Engineer: The target is the SoxS protein from Paracoccus, with this sequence: MFRPALLAAALLAFPAAAEAPVDEGIRLLMLDRAGCIYCAQWKREILPAYARNPDGKAAPLAIVDIDGPFPDGLALDRMPVLTPTFVLLRDGIELGRIEGYAGRDFFWPMIGRLLDQGGVAVPGG

The starting design is an 85-residue minibinder: NLKMYLKMFAALMKAFEELKDDPGYNELVQEFLDLAQEFIVAAQKAVQEGGEDNLTPEQEAELFRILREMIKKIREMRRERRRRQ

Here is the predicted structure of the unmutated complex.
């Protein structure tokens, strides 16, 4: 005679990524793909400190699979074709983009220029 | 192979880090960043098309051309810094 002790159906579901509306305010969209070597490098070198960098604070990150589905409400200038690609958005409308990644000495100056060209104010700077 | 070109690119980005925060040659800084963007796009498209070990002669020539232009910008920035000191 079995007596099931109780179930702790605590599901070990790991949430994928935090979801946030990418069509509101200033956002940096990072287009990602599984197996992308340069995406993995960026996640290792930049992602852990992104939200602490003043430029990162000005454009909160959203990571999206380049193969879709894309979040609703985006107006991109053209279909992305390279990963990683970083698209600066204001209310879902593209202000500009950076295609590719080759280290933090490339990334941070390029992001700074992108924010300047998009007219985005950066706290502390 | 692509590793050699990426090593050259990394060295140029490191040299640029020492130069980038001088308003005396901001146009050169922007031109260098344009070239860096161009290099990365060319390099990553080459990898997507044939992988790191399968660069065509045309792809290698393009990567090398961009690196030469980047070297020229580094030299111009260094010359301008010396002139303004």
């Amino acid at each position: 005679m079995f007596r099931p002790a109780l179930l702790a159906a605590a599901l070990l579901a790991f949430p994928a990524a935090a979801e946030a509306p990418v069509d509101e305010g200033i956002r940096l969209l990072m287009l990602d793909r599984a197996g992308c070597i340069y995406c993995a490098q960026w996640k290792r070198e930049i992602l852990p400190a992104y939200a602490r960098n003043p430029d990162g604070k000005a454009a909160p990150l959203a990571i999206v699979d380049i193969d879709g589905p894309f979040p609703d409400g985006l107006a991109l200038d053209r279909m992305p074709v390279l990963t990683p690609t970083f698209v600066l958005l204001r209310d879902g409308i593209e202000l500009g983009r950076i295609e590719g990644y080759a280290g933090r000495d490339f990334f941070w100056p390029m992001i700074g220029r992108l924010l300047d060209q998009g007219g985005v104010a950066v706290p502390g700077g | 192979n692509l590793k050699m070109y990426l090593k050259m690119f990394a060295a140029l980005m490191k040299a640029f880090e020492e130069l980038k925060d001088d308003p005396g040659y901001n146009e050169l800084v922007q031109e260098f960043l344009d070239l860096a963007q161009e290099f990365i796009v060319a390099a990553q498209k080459a990898v997507q098309e044939g992988g790191e070990d399968n660069l065509t002669p045309e792809q290698e020539a393009e990567l090398f051309r961009i690196l030469r232009e980047m070297i020229k910008k580094i030299r111009e920035m260094r010359r301008e810094r010396r002139r303004r000191q």

Analyst: Every structure and outcome here comes from computational prediction, not from an assay.

Engineer: Ala36, in the binder's second helix, rests against the target's Phe106. Does Ala36 to Ile improve binding, or is it a liability?

Analyst: It's predicted to be a major liability, and the complex can no longer be modelled with confidence. A branched side chain probably needs more room than Phe106 leaves.

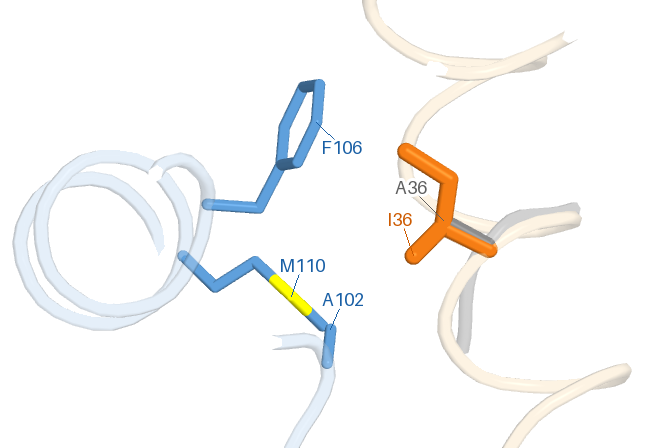
Ala36 to Ile near target Ala102, Phe106 and Met110, with the old side chain gray, the new one orange and target residues blue. These views use one predicted model apiece and draw its polar contacts as dashes; the text follows the consensus of the predictions, so the two can differ.

Engineer: Glu52, in a binder loop, only grazes the target's Tyr38. Does Glu52 to Asp tend to improve or spoil binding?

Analyst: It seems to do neither in the predictions. The shorter Asp has no consistent target contact, but there was apparently little to lose. The starting design stays the running best.

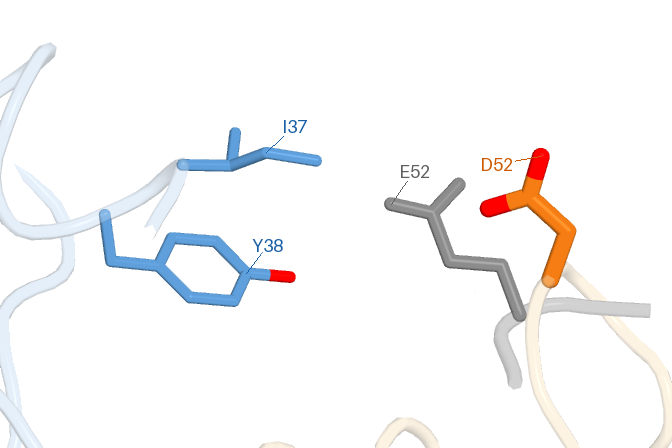
Glu52 to Asp, shown with target Ile37 and Tyr38.

Engineer: Val47, in the binder's second helix, also brushes Tyr38. Will the target be bound less tightly after Val47 to Ile?

Analyst: Yes, less tightly according to the prediction, which gives no reliable binding arrangement. The extra carbon may crowd this spot, though so light a contact hardly explains the loss.

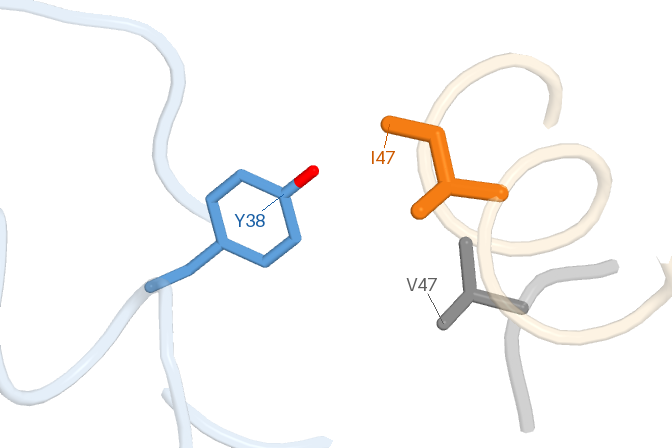
Val47 to Ile beside target Tyr38.

Engineer: The binder's Gln44, in the same helix, lies against target Tyr38 and Leu82 and hydrogen-bonds to the backbone of Thr83 and Tyr101. Sort Gln44 to Val into a bin: stronger binder, weaker binder, or no change.

Analyst: No real change is predicted, so Gln stays. Val keeps the Tyr38 and Leu82 contacts but cannot make those hydrogen bonds. Meanwhile the binder's Ile40 settles against Tyr101 and its Val47 against Tyr38, which may compensate.

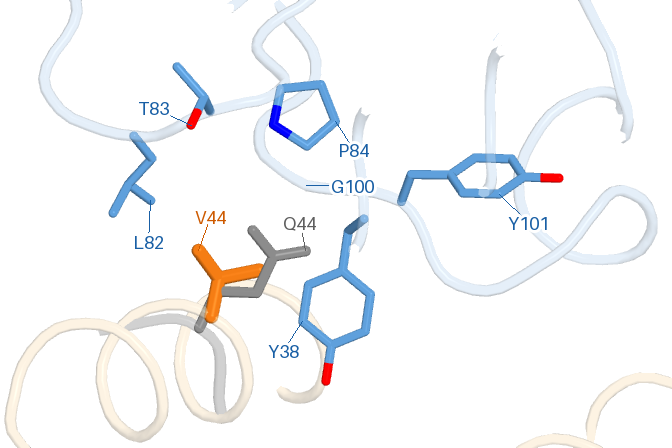
Gln44 to Val among target Tyr38, Leu82, Thr83, Pro84, Gly100 and Tyr101.

Engineer: Take that same Gln44, with its packing and its bonds to the target backbone. Is Gln44 to His something I'd regret ordering?

Analyst: No, it's expected to improve binding, and this variant becomes the running best. His touches Tyr38, Leu82, Gly100 and Tyr101 and keeps the bond to the Tyr101 backbone, though not to Thr83. The binder's Val47 also closes onto Tyr38. A flat, polar ring probably suits this site by packing broadly while still hydrogen-bonding.

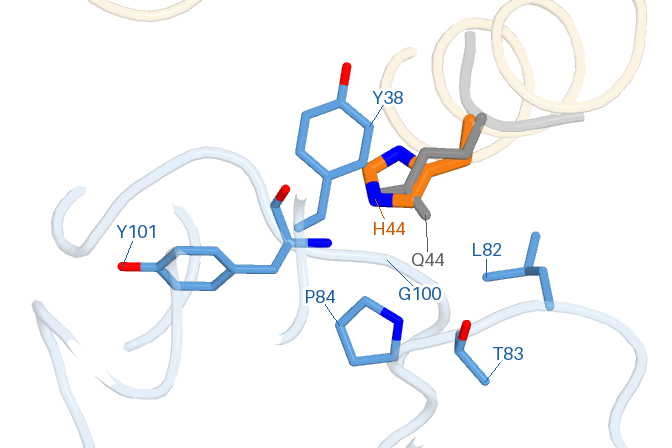
Gln44 to His among target Tyr38, Leu82, Thr83, Pro84, Gly100 and Tyr101.

Engineer: In that design, the binder's Val41, a turn earlier, lightly touches target Leu82 and Glu99. Does Val41 to Ser help binding, or is it a liability?

Analyst: It's a predicted liability. Ser keeps only a faint contact with Glu99, and although the binder's Gln48 now meets Leu82, that seems not to compensate. A nonpolar side chain may be the better neighbor for Leu82.

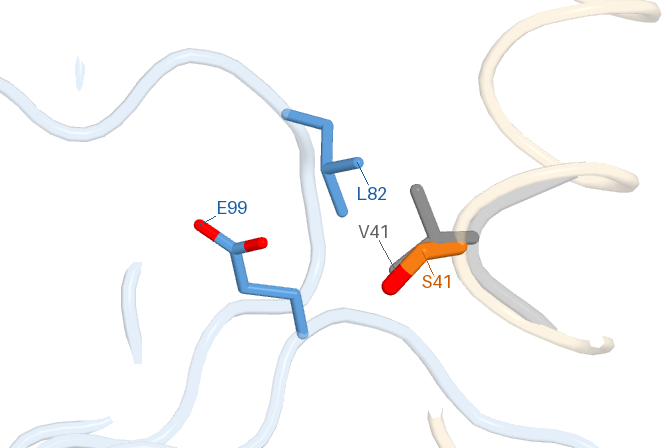
Val41 to Ser near target Leu82 and Glu99.

Engineer: The binder's His44 sits against Tyr38, Leu82, Gly100 and Tyr101, bonding to the last one's backbone. Does His44 to Phe tend to improve or spoil binding?

Analyst: It tends to spoil it in the predictions. Phe still reaches Tyr38, Leu82 and Gly100, but loses both the packing and the hydrogen bond with Tyr101, and the binder's Val47 comes away from Tyr38. The advantage of His probably lies in its smaller size and polar nitrogens, beyond simply being a ring.

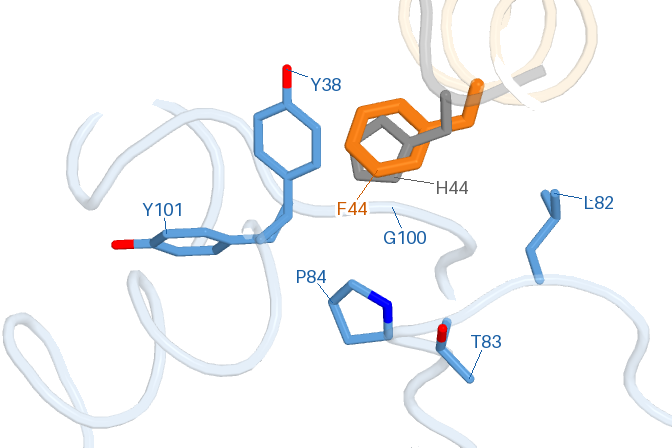
His44 to Phe among target Tyr38, Leu82, Thr83, Pro84, Gly100 and Tyr101.

Engineer: Back to the binder's Ala36, against target Phe106. Will the target be held less tightly after Ala36 to Lys?

Analyst: Yes, the prediction is far less tightly, with no dependable model of the complex. Lys brings length and charge to a nonpolar contact. Since uncharged Ile fares badly too, size is the likely shared problem.

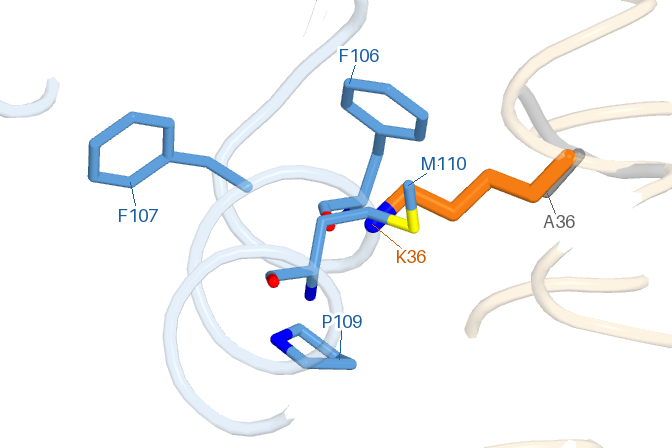
Ala36 to Lys, laid onto the earlier design's pose, with target Phe106, Phe107, Pro109 and Met110.

Engineer: Ile40, in the binder's second helix, nestles against target Gly100, Tyr101, Ala102 and Phe106. Which bin for Ile40 to Tyr: stronger, weaker, or no change?

Analyst: A much weaker binder, as computed, and its placement on the target becomes uncertain. Ile already lies close to the target surface, so a large aromatic ring probably has nowhere to go.

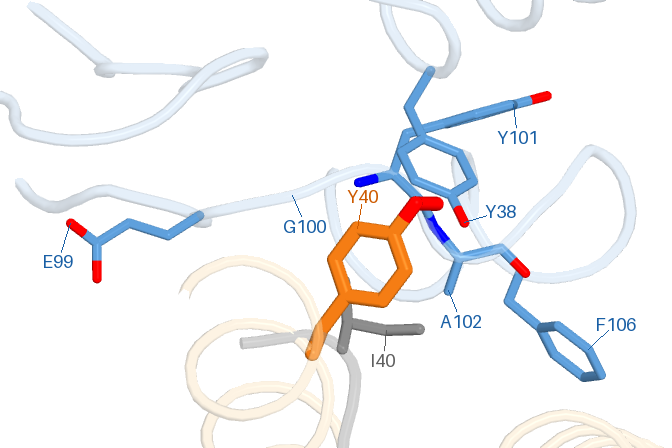
Ile40 to Tyr with target Tyr38, Glu99, Gly100, Tyr101, Ala102 and Phe106.

Engineer: Gln37, on the same binder helix, hydrogen-bonds to the backbone of target Glu99 and leans on Met110. Would I regret ordering Gln37 to Met?

Analyst: Probably; predicted binding gets much worse, and no trustworthy complex emerges. Met is similar in size but lacks the amide, which suggests that the bond to the target's strand is an important anchor.

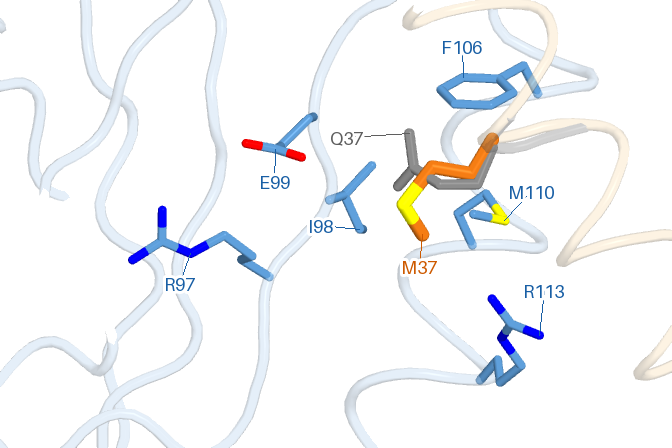
Gln37 to Met with target Arg97, Ile98, Glu99, Phe106, Met110 and Arg113.

Engineer: Gln30, earlier in that helix, hydrogen-bonds through its own backbone to the target's Arg113. Is Gln30 to Ile an improvement or a liability?

Analyst: A liability, by the prediction. The backbone bond survives, so the contacts don't account for it. A branched, nonpolar side chain may be a poor neighbor for the charged arginine.

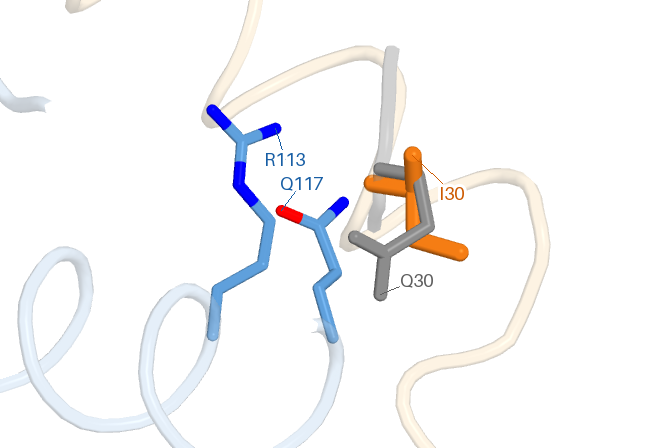
Gln30 to Ile near target Arg113 and Gln117.

Engineer: Return to the binder's Val41 and its light contact with Leu82 and Glu99. Does Val41 to Asn tend to improve or spoil binding?

Analyst: It's predicted to spoil it badly, leaving no convincing bound arrangement. Both polar replacements lose out, so Val's nonpolar character seems to matter more than its slight contacts suggest.

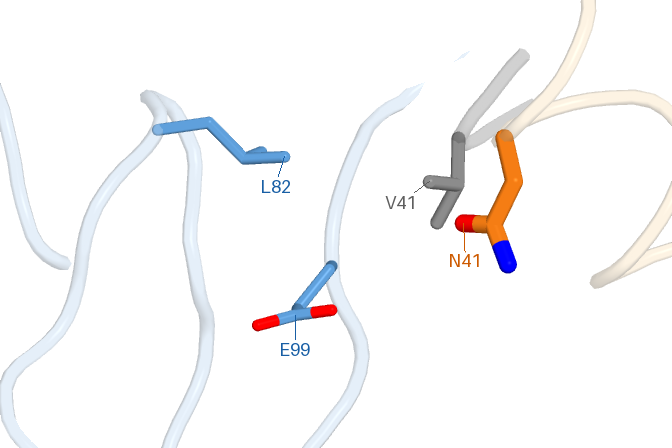
Val41 to Asn near target Leu82 and Glu99.

Engineer: The binder's Gln30 still has its backbone bond to Arg113. Will the target be bound less tightly after Gln30 to Asn?

Analyst: No, it's predicted to be bound more tightly, and Asn30 joins His44 in the running best. The same backbone bond remains, so the contacts reveal no clear cause. A shorter polar side chain may sit more comfortably beside Arg113.

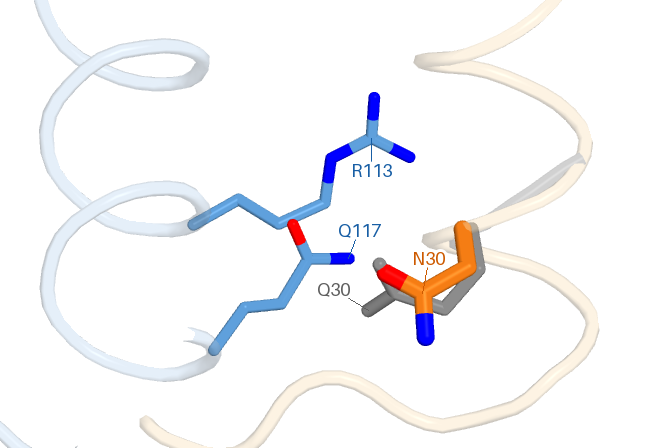
Gln30 to Asn near target Arg113 and Gln117.

Engineer: Phe16, in the binder's first helix, lies on the target's Pro109. Sort Phe16 to Asp: stronger, weaker, or no change.

Analyst: Essentially no change in predicted binding. Asp makes no lasting contact with the target, so the packing on Pro109 appears dispensable. With nothing gained, Phe stays.

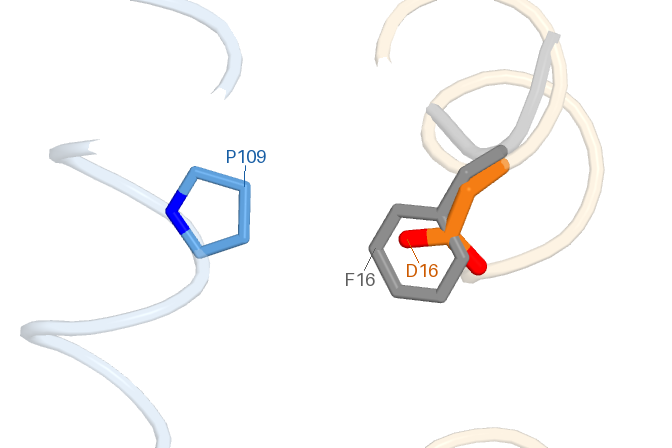
Phe16 to Asp beside target Pro109.

Engineer: In the running best, the binder's Ile40 contacts Gly100, Ala102 and Phe106. Is Ile40 to Val a substitution I'd regret ordering?

Analyst: No, modelled binding improves, and Val40 is carried into the running best. It keeps those contacts and also meets Tyr101, as Ile does in some earlier models. Losing a carbon may let the helix seat more snugly, consistent with the poor result for bulky Tyr.

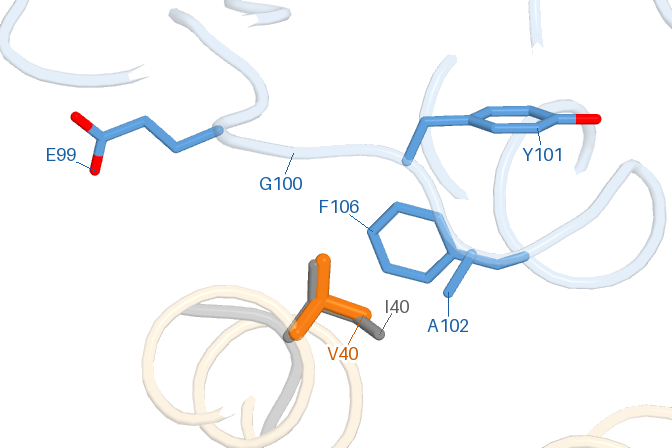
Ile40 to Val with target Glu99, Gly100, Tyr101, Ala102 and Phe106.

Engineer: Phe9, in the binder's first helix, presses against target Ala102 and Phe106. Does Phe9 to Trp improve binding, or is it a liability?

Analyst: It's expected to be a liability, so Phe stays. Trp touches the same residues, and the binder's Gln37 gains packing against Glu99, so no lost contact explains it. The larger ring may simply fit less well.

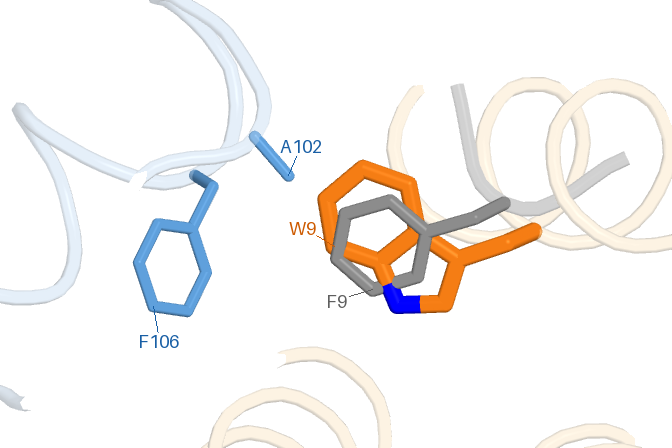
Phe9 to Trp beside target Ala102 and Phe106.

Engineer: Which design comes out best overall?

Analyst: The one combining Gln44 to His, Gln30 to Asn and Ile40 to Val. It has a confidently modelled interface and is predicted to bind far better than the starting design. Its sequence is: NLKMYLKMFAALMKAFEELKDDPGYNELVNEFLDLAQEFVVAAHKAVQEGGEDNLTPEQEAELFRILREMIKKIREMRRERRRRQ

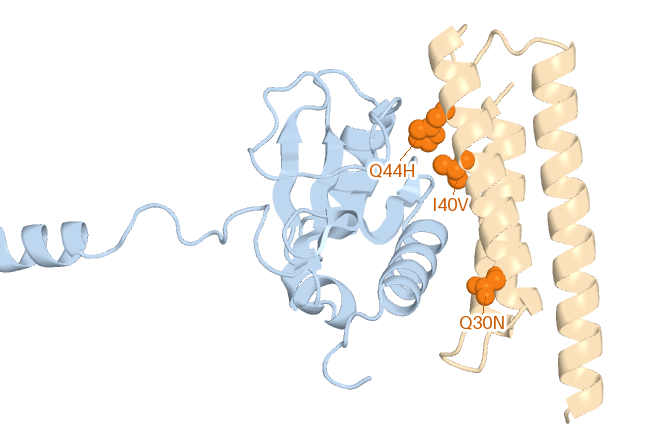
The whole final complex, with the target pale blue, the binder pale orange and the side chains that differ from the start as orange spheres.

Engineer: So what does this target want from a binder?

Analyst: The predictions favor a helix lying close against it, with compact nonpolar side chains at the center: binder Ala36 on target Phe106, and Val40 on Gly100, Tyr101, Ala102 and Phe106. Alongside them, they favor polar groups that reach the target's backbone, with Gln37 bonding to Glu99 and His44 bonding to Tyr101 while packing on Tyr38 and Leu82. Val is preferred at binder positions 41 and 47, and Phe at 9.

Beside the target's Arg113, they favor a short polar residue, Asn30, whose side chain also bonds to that arginine in the final model. The binder's Tyr25 and Leu33 pack there, Asp34 forms a salt bridge to it, and Met13 covers Asp105 and Phe106, though none of these is tested by substitution. Binder positions 16 and 52 tolerate Asp.

The predictions argue against extra bulk at binder positions 9, 36, 40 and 47, polar side chains at 41, and trading Asn30, Gln37 or His44 for a purely nonpolar residue.